# Designing a minibinder for a putative gamma-glutamylcyclotransferase

The target is a putative gamma-glutamylcyclotransferase from Thermodesulfobacteriota.

Target sequence: MVTTKNSYNYLTMIHLFTYGSLMCSDIMYRVAGCKTGFTQASLYNFFRSKIAGREYPGIIPQQGAMVPGVLYFDISAEALERLDIFEGEMYQRQEVEVINDTHDSVTAMTYIIKPQYRGLLTDKEWSFSEFLAVGKEKFEESYFGFQEI

Starting binder: QKRIDSDSDSADSLLEIISRAANYALKNGKISRREADVFIILFQFILNGDVKGLDEEELKAFGLDTDDVFYLFEALLQALRDLEKEEQ

This is the structural model for those sequences.
């Protein structure tokens, strides 16, 4: 039965666009508690900035810029609740349009830095390859280490 | 107790090595940042078992064709060789 997106839970498919640490499938699936389908996608007219002293980025609107990322499909309400807790106070989940690799627009949620925290963003672009090379271990110690220590 | 579980620790080490190679290739102008990000996303999904192959349809989902993959793989292999020599 298909009516509106709020009548039957599975009829409202929530997709999540990620552009930082959650692009790592091991981090994403550990946080979400399950695996999902995915594809590469791009978010246009946003810039992905480094946050001073942090390993994770934020995005802000910027005409002409583009953020590459991973689009995860069919995120359950339970997984979204876990993801909201993981992202914490600085971010809020917002709806965006991303472009997949067949050039189709897909409506997805993403985590955008709240206005009161935008002053923490720098003018430097955040790098995924740099994160994977040197930042991921440090990030994981900050967010997962206490459950093991 | 900490035990070295082969698959997880090996995949993390290989991804770190490939990411260092991508950074090296990027800094030396051999690949673009977009190429580095997209290829590294693809590669870590392969290592995690979330992508099974490199056929044309799977590559297209990442905005890549087979020529892109050959170029990127060659560039990364050369970066690895250069990094190894610098460590000696």
């Amino acid at each position: 039965m298909v009516t509106t997106k709020n009548s039957y839970n599975y009829l409202t498919m929530i997709h999540l666009f990620t552009y930082g640490s959650l692009m790592c499938s091991d981090i994403m699936y550990r946080v979400a508690g399950c695996k999902t389908g995915f594809t590469q996608a791009s978010l246009y007219n946003f810039f992905r900035s480094k946050i001073a002293g942090r390993e994770y980025p934020g995005i802000i609107p910027q005409q002409g810029a583009m953020v590459p990322g991973v689009l995860y499909f069919d995120i359950s309400a339970e997984a979204l609740e876990r993801l909201d807790i993981f992202e914490g106070e600085m971010y809020q989940r917002q709806e965006v349009e991303v472009i997949n690799d067949t050039h189709d627009s897909v409506t997805a949620m993403t985590y955008i830095i709240k206005p009161q925290y935008r002053g923490l963003l720098t003018d430097k672009e955040w790098s995924f390859s740099e994160f994977l090379a040197v930042g991921k271990e440090k990030f994981e110690e900050s967010y997962f280490g206490f459950q093991e220590i | 107790q900490k035990r070295i579980d082969s698959d997880s620790d090996s995949a993390d080490s290989l991804l770190e090595i490939i990411s260092r190679a991508a950074n090296y290739a990027l800094k030396n102008g051999k690949i673009s940042r977009r190429e580095a990000d997209v290829f590294i996303i693809l590669f870590q999904f392969i290592l995690n078992g979330d992508v099974k192959g490199l056929d044309e349809e799977e590559l297209k989902a990442f905005g890549l064709d087979t020529d892109d993959v050959f170029y990127l793989f060659e560039a990364l292999l050369q970066a690895l060789r250069d990094l190894e020599k610098e460590e000696q």

Nothing here has been tested at the bench; all structures and binding effects are a model's predictions.

## Around target F128 and S129

Q: The first mutant combines N23V and E57Q. In binder helix 1, N23 hydrogen-bonds to target S129, while E57 in helix 3 has no steady partner. Is the predicted binder stronger or weaker than the start?

A: Stronger, and it becomes the incumbent, the design that subsequent substitutions build on. V23 gives up the hydrogen bonding and rests against target S129 and E130, while Q57 stays free. A compact nonpolar group may suit this spot, although removing the charge at 57 could also contribute.

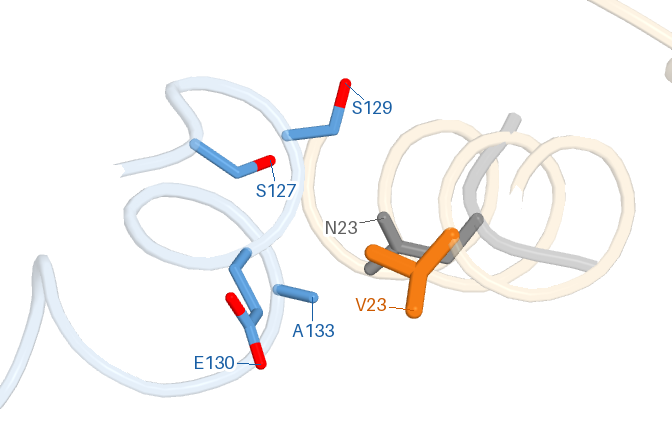
N23V beside target S127, S129, E130 and A133, with the old side chain gray, the new one orange and target residues blue. Throughout, dashed lines are the polar contacts of just the one model drawn; only those that persist from model to model count as bonds in the text.

Q: Binder E16 lies near the like-charged target E137, A22 grazes target S129, and the backbone of A61 hydrogen-bonds to target T39 and Q40. In the model, do E16D, A22N and A61Y together tighten or loosen the complex?

A: They loosen it greatly, leaving no reliable pose, and are dropped. A bulky tyrosine may crowd the target strand, or aspartate and asparagine may weaken helix 1; the causes cannot be separated.

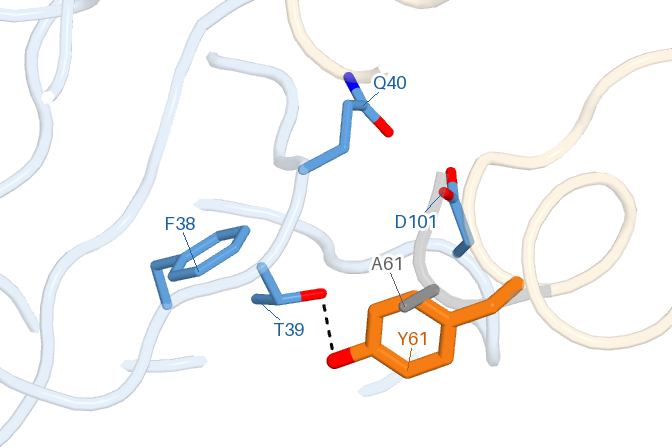
A61Y near target F38, T39, Q40 and D101.

Q: In binder helix 2, D37 forms a salt bridge with target R48, touches P68 and hydrogen-bonds to the F128 backbone. Binder Q44 hydrogen-bonds to the backbone of target M23 and S25. Is the prediction for D37E with Q44M a gain, a loss or no change?

A: A large loss, with no trustworthy placement, so the incumbent stays. Glutamate keeps the charge but may overreach, and methionine cannot reproduce glutamine's hydrogen bonds. Either could be responsible.

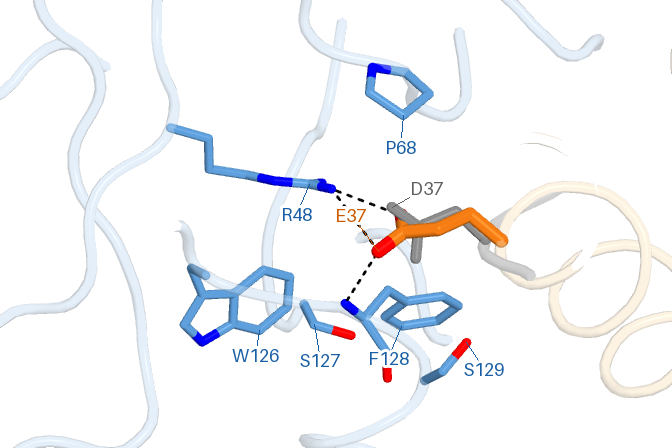
D37E among target R48, P68, W126, S127, F128 and S129.

## Helix 3 and the edges of the interface

Q: Binder F62, in helix 3, lies against target F38 and Q40. Is F62Y tolerated without loss of predicted affinity?

A: No, predicted affinity falls sharply, and the mutant is discarded. The model cannot settle on a pose. The only addition is a hydroxyl, which may lack room or a partner in this arrangement of the helices.

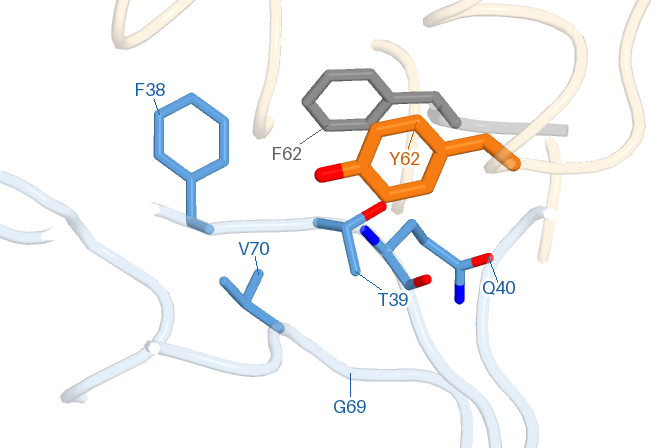
F62Y laid onto the incumbent's pose, beside target F38, T39, Q40, G69 and V70.

Q: Binder R33, in helix 2, makes a salt bridge with target E125. Is R33Q expected to be affinity-enhancing or affinity-reducing?

A: Enhancing, by the prediction, and this is the new incumbent. Q33 nestles against target S127. The salt bridge is evidently dispensable, perhaps because an exposed ion pair gains little over contact with water, while a shorter, neutral side chain fits this loop more easily.

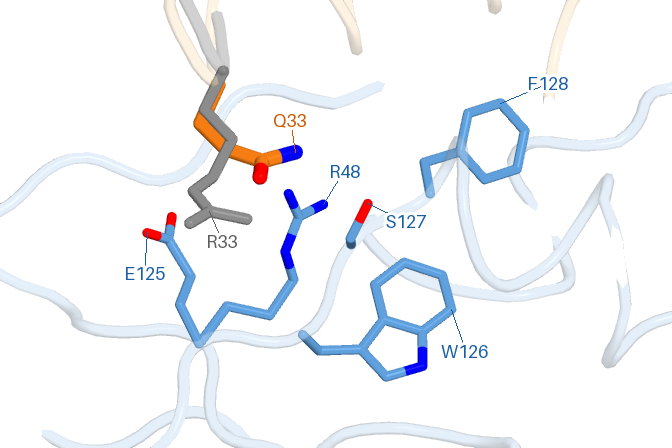
R33Q near target R48, E125, W126, S127 and F128.

Q: Binder D12 and S13, in helix 1, have no steady target partners, and the A61 backbone hydrogen-bonds to target T39. Do D12K, S13E and A61P make a stronger or weaker predicted binder than the incumbent?

A: A stronger one, and all three are kept. P61 sits against target T39 and forms a backbone hydrogen bond with Q40, while K12 and E13 stay unengaged. Proline may fix the local backbone in a useful shape. D12K also removes a negative charge that lay near target D26 in the starting design, so the credit is uncertain.

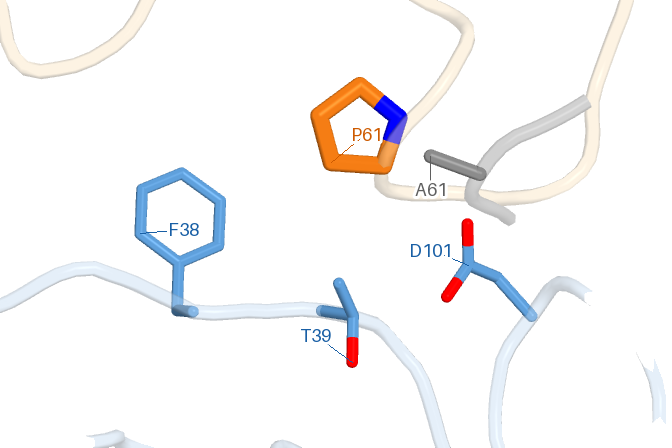
A61P beside target F38, T39 and D101.

Q: In this incumbent, binder F62 contacts target F38. Does F62Y tighten or loosen the modelled complex on this background?

A: It loosens it greatly and is not kept. This time a pose emerges, with Y62 against target Q40 instead of F38. Binder F45 loses target Y72, D50 loses its hydrogen bond to target S25, and P61 moves from target T39 to D101. Here the hydroxyl seems to disturb its neighbors without earning a hydrogen bond.

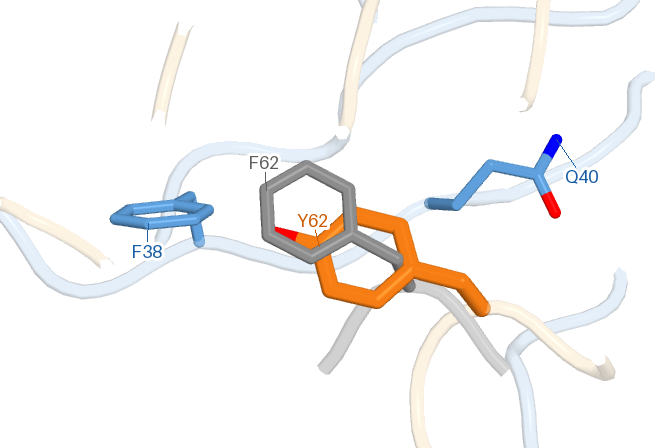
F62Y with target F38 and Q40.

## Polar contacts along helix 2

Q: Binder E16 is near target E137, and S19 touches target S129, L132 and A133. Binder D37 pairs with target R48, and F62 meets target F38. Is a gain, a loss or no change predicted from E16D, S19W, D37E and F62I?

A: A large loss; no dependable pose is found, and the set is dropped. Tryptophan may be too big for the space serine fills between helices. E16D and D37E have each appeared in another poor mutant, but neither is tested alone.

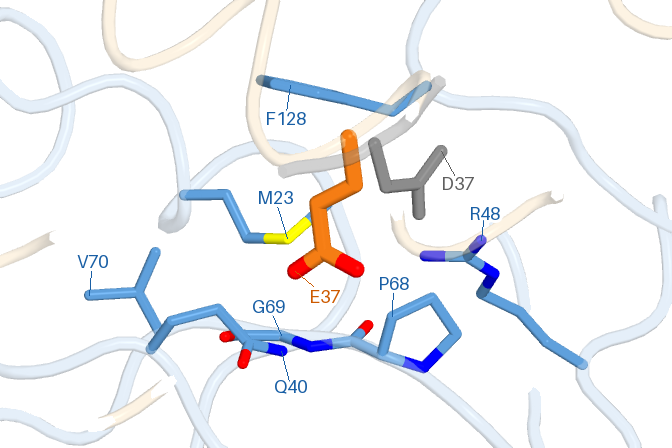
D37E laid onto the incumbent's pose, among target M23, Q40, R48, P68, G69, V70 and F128.

Q: Binder E35 has no steady partner, Q44 hydrogen-bonds to the backbone of target M23 and S25, and F62 touches target F38. Binder D50, in a loop, hydrogen-bonds to target S25 and forms a salt bridge with K35. Are E35Q, Q44A, D50R and F62Y tolerated without loss of predicted affinity?

A: No, the predicted loss is severe, the placement is uncertain, and the incumbent stands. Alanine removes the hydrogen-bonding amide, and arginine brings a positive charge toward target K35. However, F62Y alone already does great harm on this background.

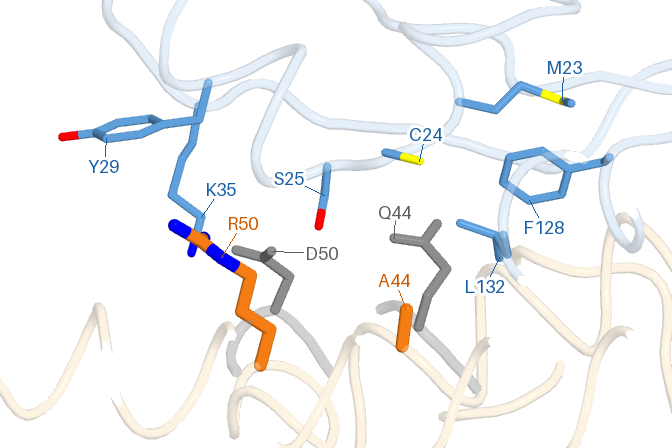
D50R and Q44A laid onto the incumbent's pose, near target M23, C24, S25, Y29, K35 and F128.

Q: Binder F45 covers target S25, F38, V70 and Y72, and N48 hydrogen-bonds to target S25. Binder P61 meets target T39 and Q40, while Q1 is free. Are Q1I, F45L, N48Q and P61A expected to enhance or reduce affinity?

A: They are expected to reduce it greatly, and none is carried forward. The model offers no credible complex. Leucine may cover the hydrophobic patch less well than a flat ring, though the other substitutions could share the blame.

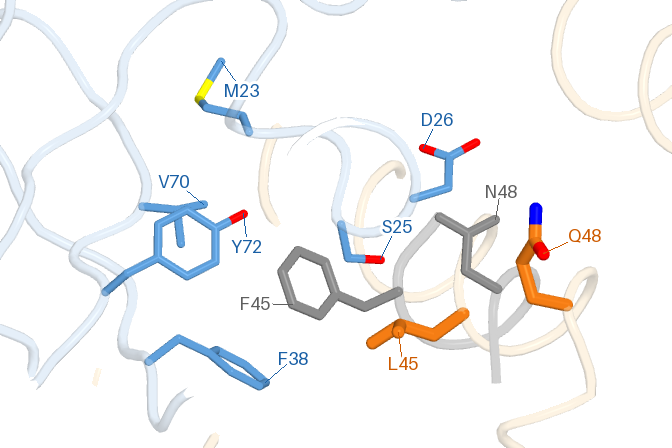
F45L and N48Q laid onto the incumbent's pose, near target M23, S25, D26, F38, V70 and Y72.

Q: Besides its hydrogen bonds to the target backbone, binder Q44 leans on target C24 and F128; binder F62 contacts target F38. Is the Q44A and F62Y mutant a stronger or weaker predicted binder?

A: Far weaker, with no settled pose, so it is set aside. Shortening Q44 plausibly removes an anchor, but with F62Y present this result cannot establish that.

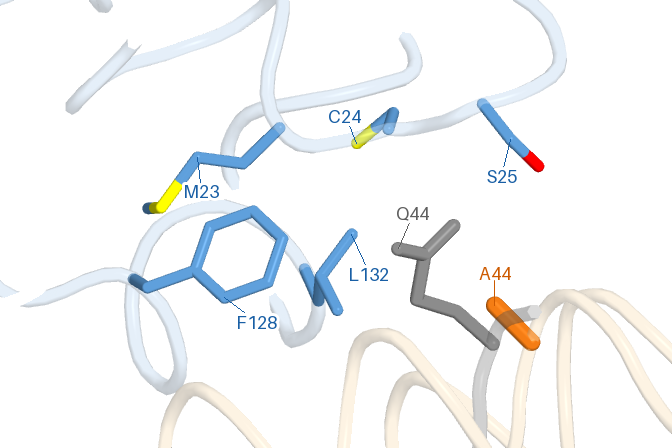
Q44A laid onto the incumbent's pose, beside target M23, C24, S25, F128 and L132.

## The patches at target F38 and L132

Q: Binder S19 fits against target S129, L132 and A133, F45 lies across the target F38 patch, and P61 meets target T39 and Q40. In the model, do S19G, F45Q and P61Q tighten or loosen the complex?

A: They loosen it, though a pose survives, and the incumbent remains. G19 only brushes its former partners, and Q61 only skims target D101. Q45 touches target F38 and hydrogen-bonds to its backbone but no longer reaches V70 or Y72. Binder L15 and I41 also lose target L132 and F128, respectively. The new hydrogen bond probably cannot repay so much lost packing.

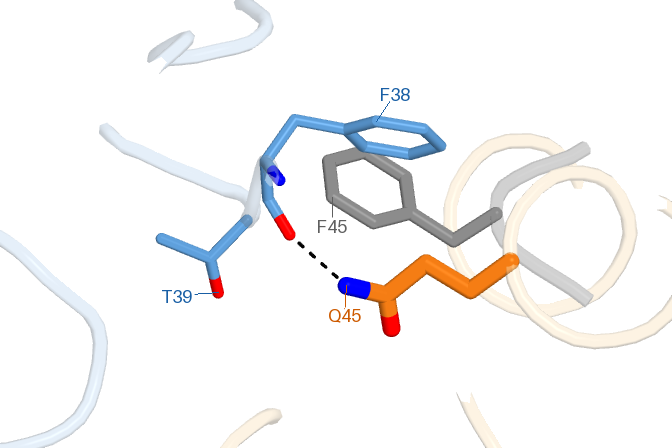
F45Q beside target F38 and T39, with the old binder laid onto the new pose.

Q: Binder F45 spans target S25, F38, V70 and Y72. Is the prediction for F45A alone a gain, a loss or no change?

A: A large loss, with no convincing pose, and F45 is retained. This single substitution shows that the side chain matters in the model. A methyl group presumably leaves the patch uncovered and offers no polar contact in return.

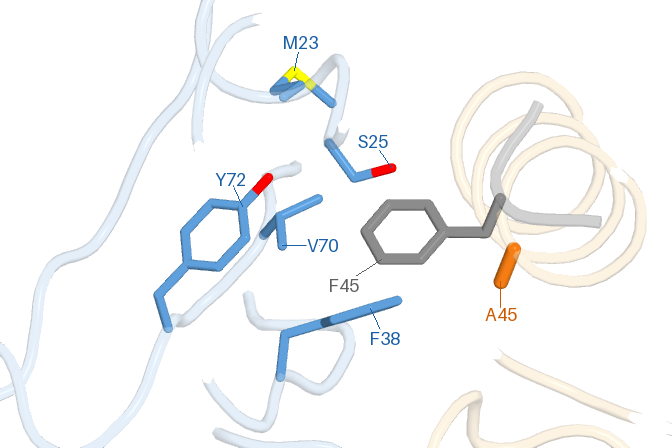
F45A facing target M23, S25, F38, V70 and Y72.

Q: Binder L15 rests on target L132, and G63, in the loop after helix 3, lightly touches target D101. Are L15M and G63P tolerated without loss of predicted affinity?

A: No, predicted affinity drops steeply, no reliable pose remains, and both are dropped. Proline forbids many backbone angles open to glycine and may distort the loop. An effect of the more flexible methionine cannot be excluded.

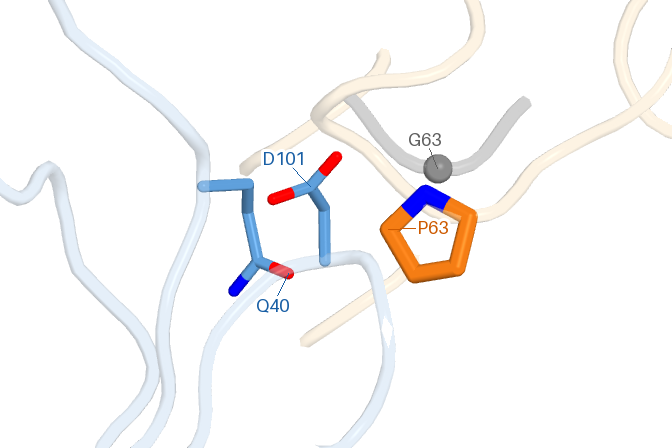
G63P laid onto the incumbent's pose, near target Q40 and D101.

## Around target Q40 and S25

Q: Binder R20 grazes target A133, and I41 sits against target M23, G69, V70 and F128. Binder E58 has no steady partner, and F62 touches target F38. Are R20K, I41M, E58Q and F62Y expected to enhance or reduce affinity?

A: They are expected to enhance it, and this mutant becomes the incumbent. The pose shifts. K20 settles on target A133, and M41 trades target V70 for P68 while keeping its other partners. Q58 and Y62 both hydrogen-bond to target Q40, and Y62 also lies against target M66 and P68. Binder Q33 and R34 gain hydrogen bonds to the backbone of target E125 and M66, respectively.

Tyrosine's hydroxyl now has a partner, which may explain why a substitution that is harmful alone is accommodated here. No single change can be credited.

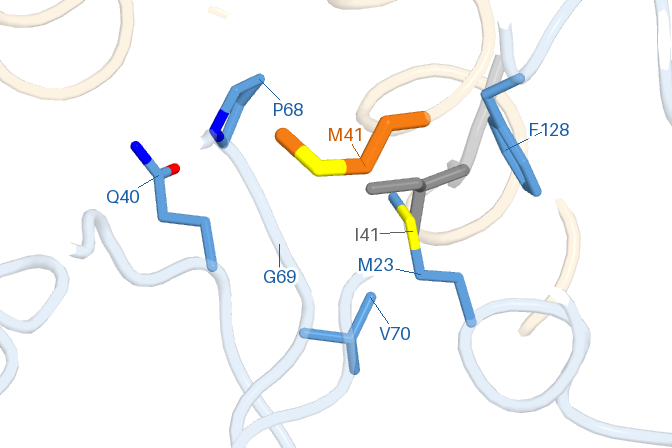
I41M among target M23, Q40, P68, G69, V70 and F128.

Q: Binder N48 hydrogen-bonds to target S25 and touches F38, while binder A11 and K60 have no steady partners. Do A11I, N48Q and K60R give a stronger or weaker predicted binder?

A: Neither; predicted binding is about the same, so the incumbent stays. Q48 keeps the bond to target S25, suggesting that either amide can serve. I11 is unengaged and R60 just reaches target H103, while binder L15 and Q57 lose their contacts with target L132 and H103.

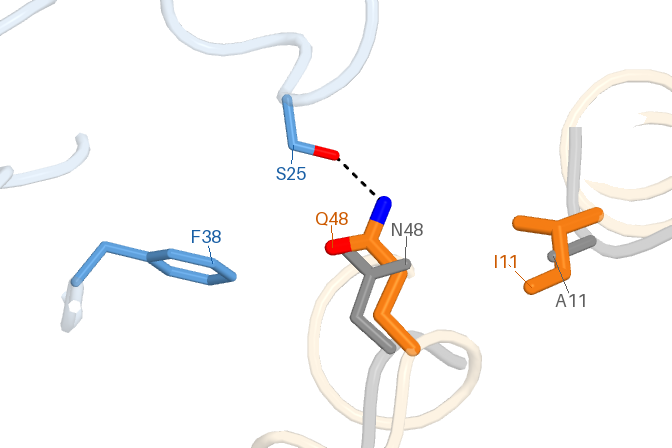
N48Q and A11I, shown with target S25 and F38.

## What this target wants

The best design carries D12K, S13E, R20K, N23V, R33Q, I41M, E57Q, E58Q, A61P and F62Y. It is predicted to bind far better than the start, with a confidently modelled interface.

Final binder: QKRIDSDSDSAKELLEIISKAAVYALKNGKISQREADVFIMLFQFILNGDVKGLDEQQLKPYGLDTDDVFYLFEALLQALRDLEKEEQ

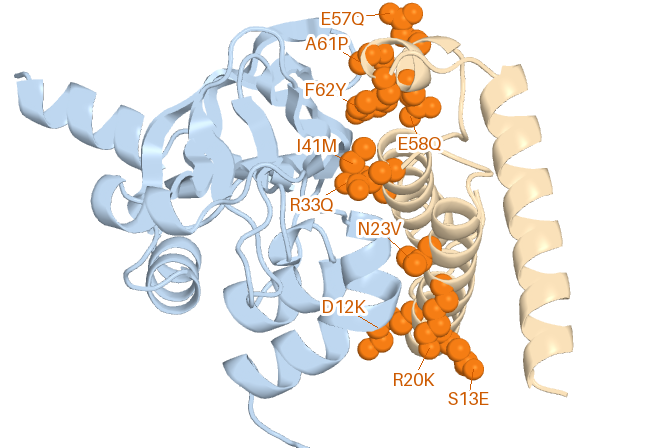
The whole final complex, with the target pale blue, the binder pale orange and side chains that differ from the start as orange spheres.

The predictions favor a hydrophobic center on binder helix 2, with I40 and M41 against target F128 and an aromatic F45 over target F38 and V70. Around it they favor polar side chains that can hydrogen-bond: glutamine at 33 for the backbone of target E125 and W126, D37 for target S127 and S129, Q44 for the target M23 backbone, and an amide at 48 for target S25. Of these, only the preference at 33 is tested in isolation.

On binder helix 1, the favored designs place L15, a small S19 and V23 along the target helix from S129 to A133. On helix 3, they use P61, with Q58 and Y62 hydrogen-bonding to target Q40.

The predictions argue against stripping away the F45 ring or introducing Y62 without accompanying changes. More tentatively, since these appear only in combinations, they disfavor lengthening D37, removing the Q44 amide, reversing the charge at 50, adding large aromatics at 19 or 61, and placing proline at 63.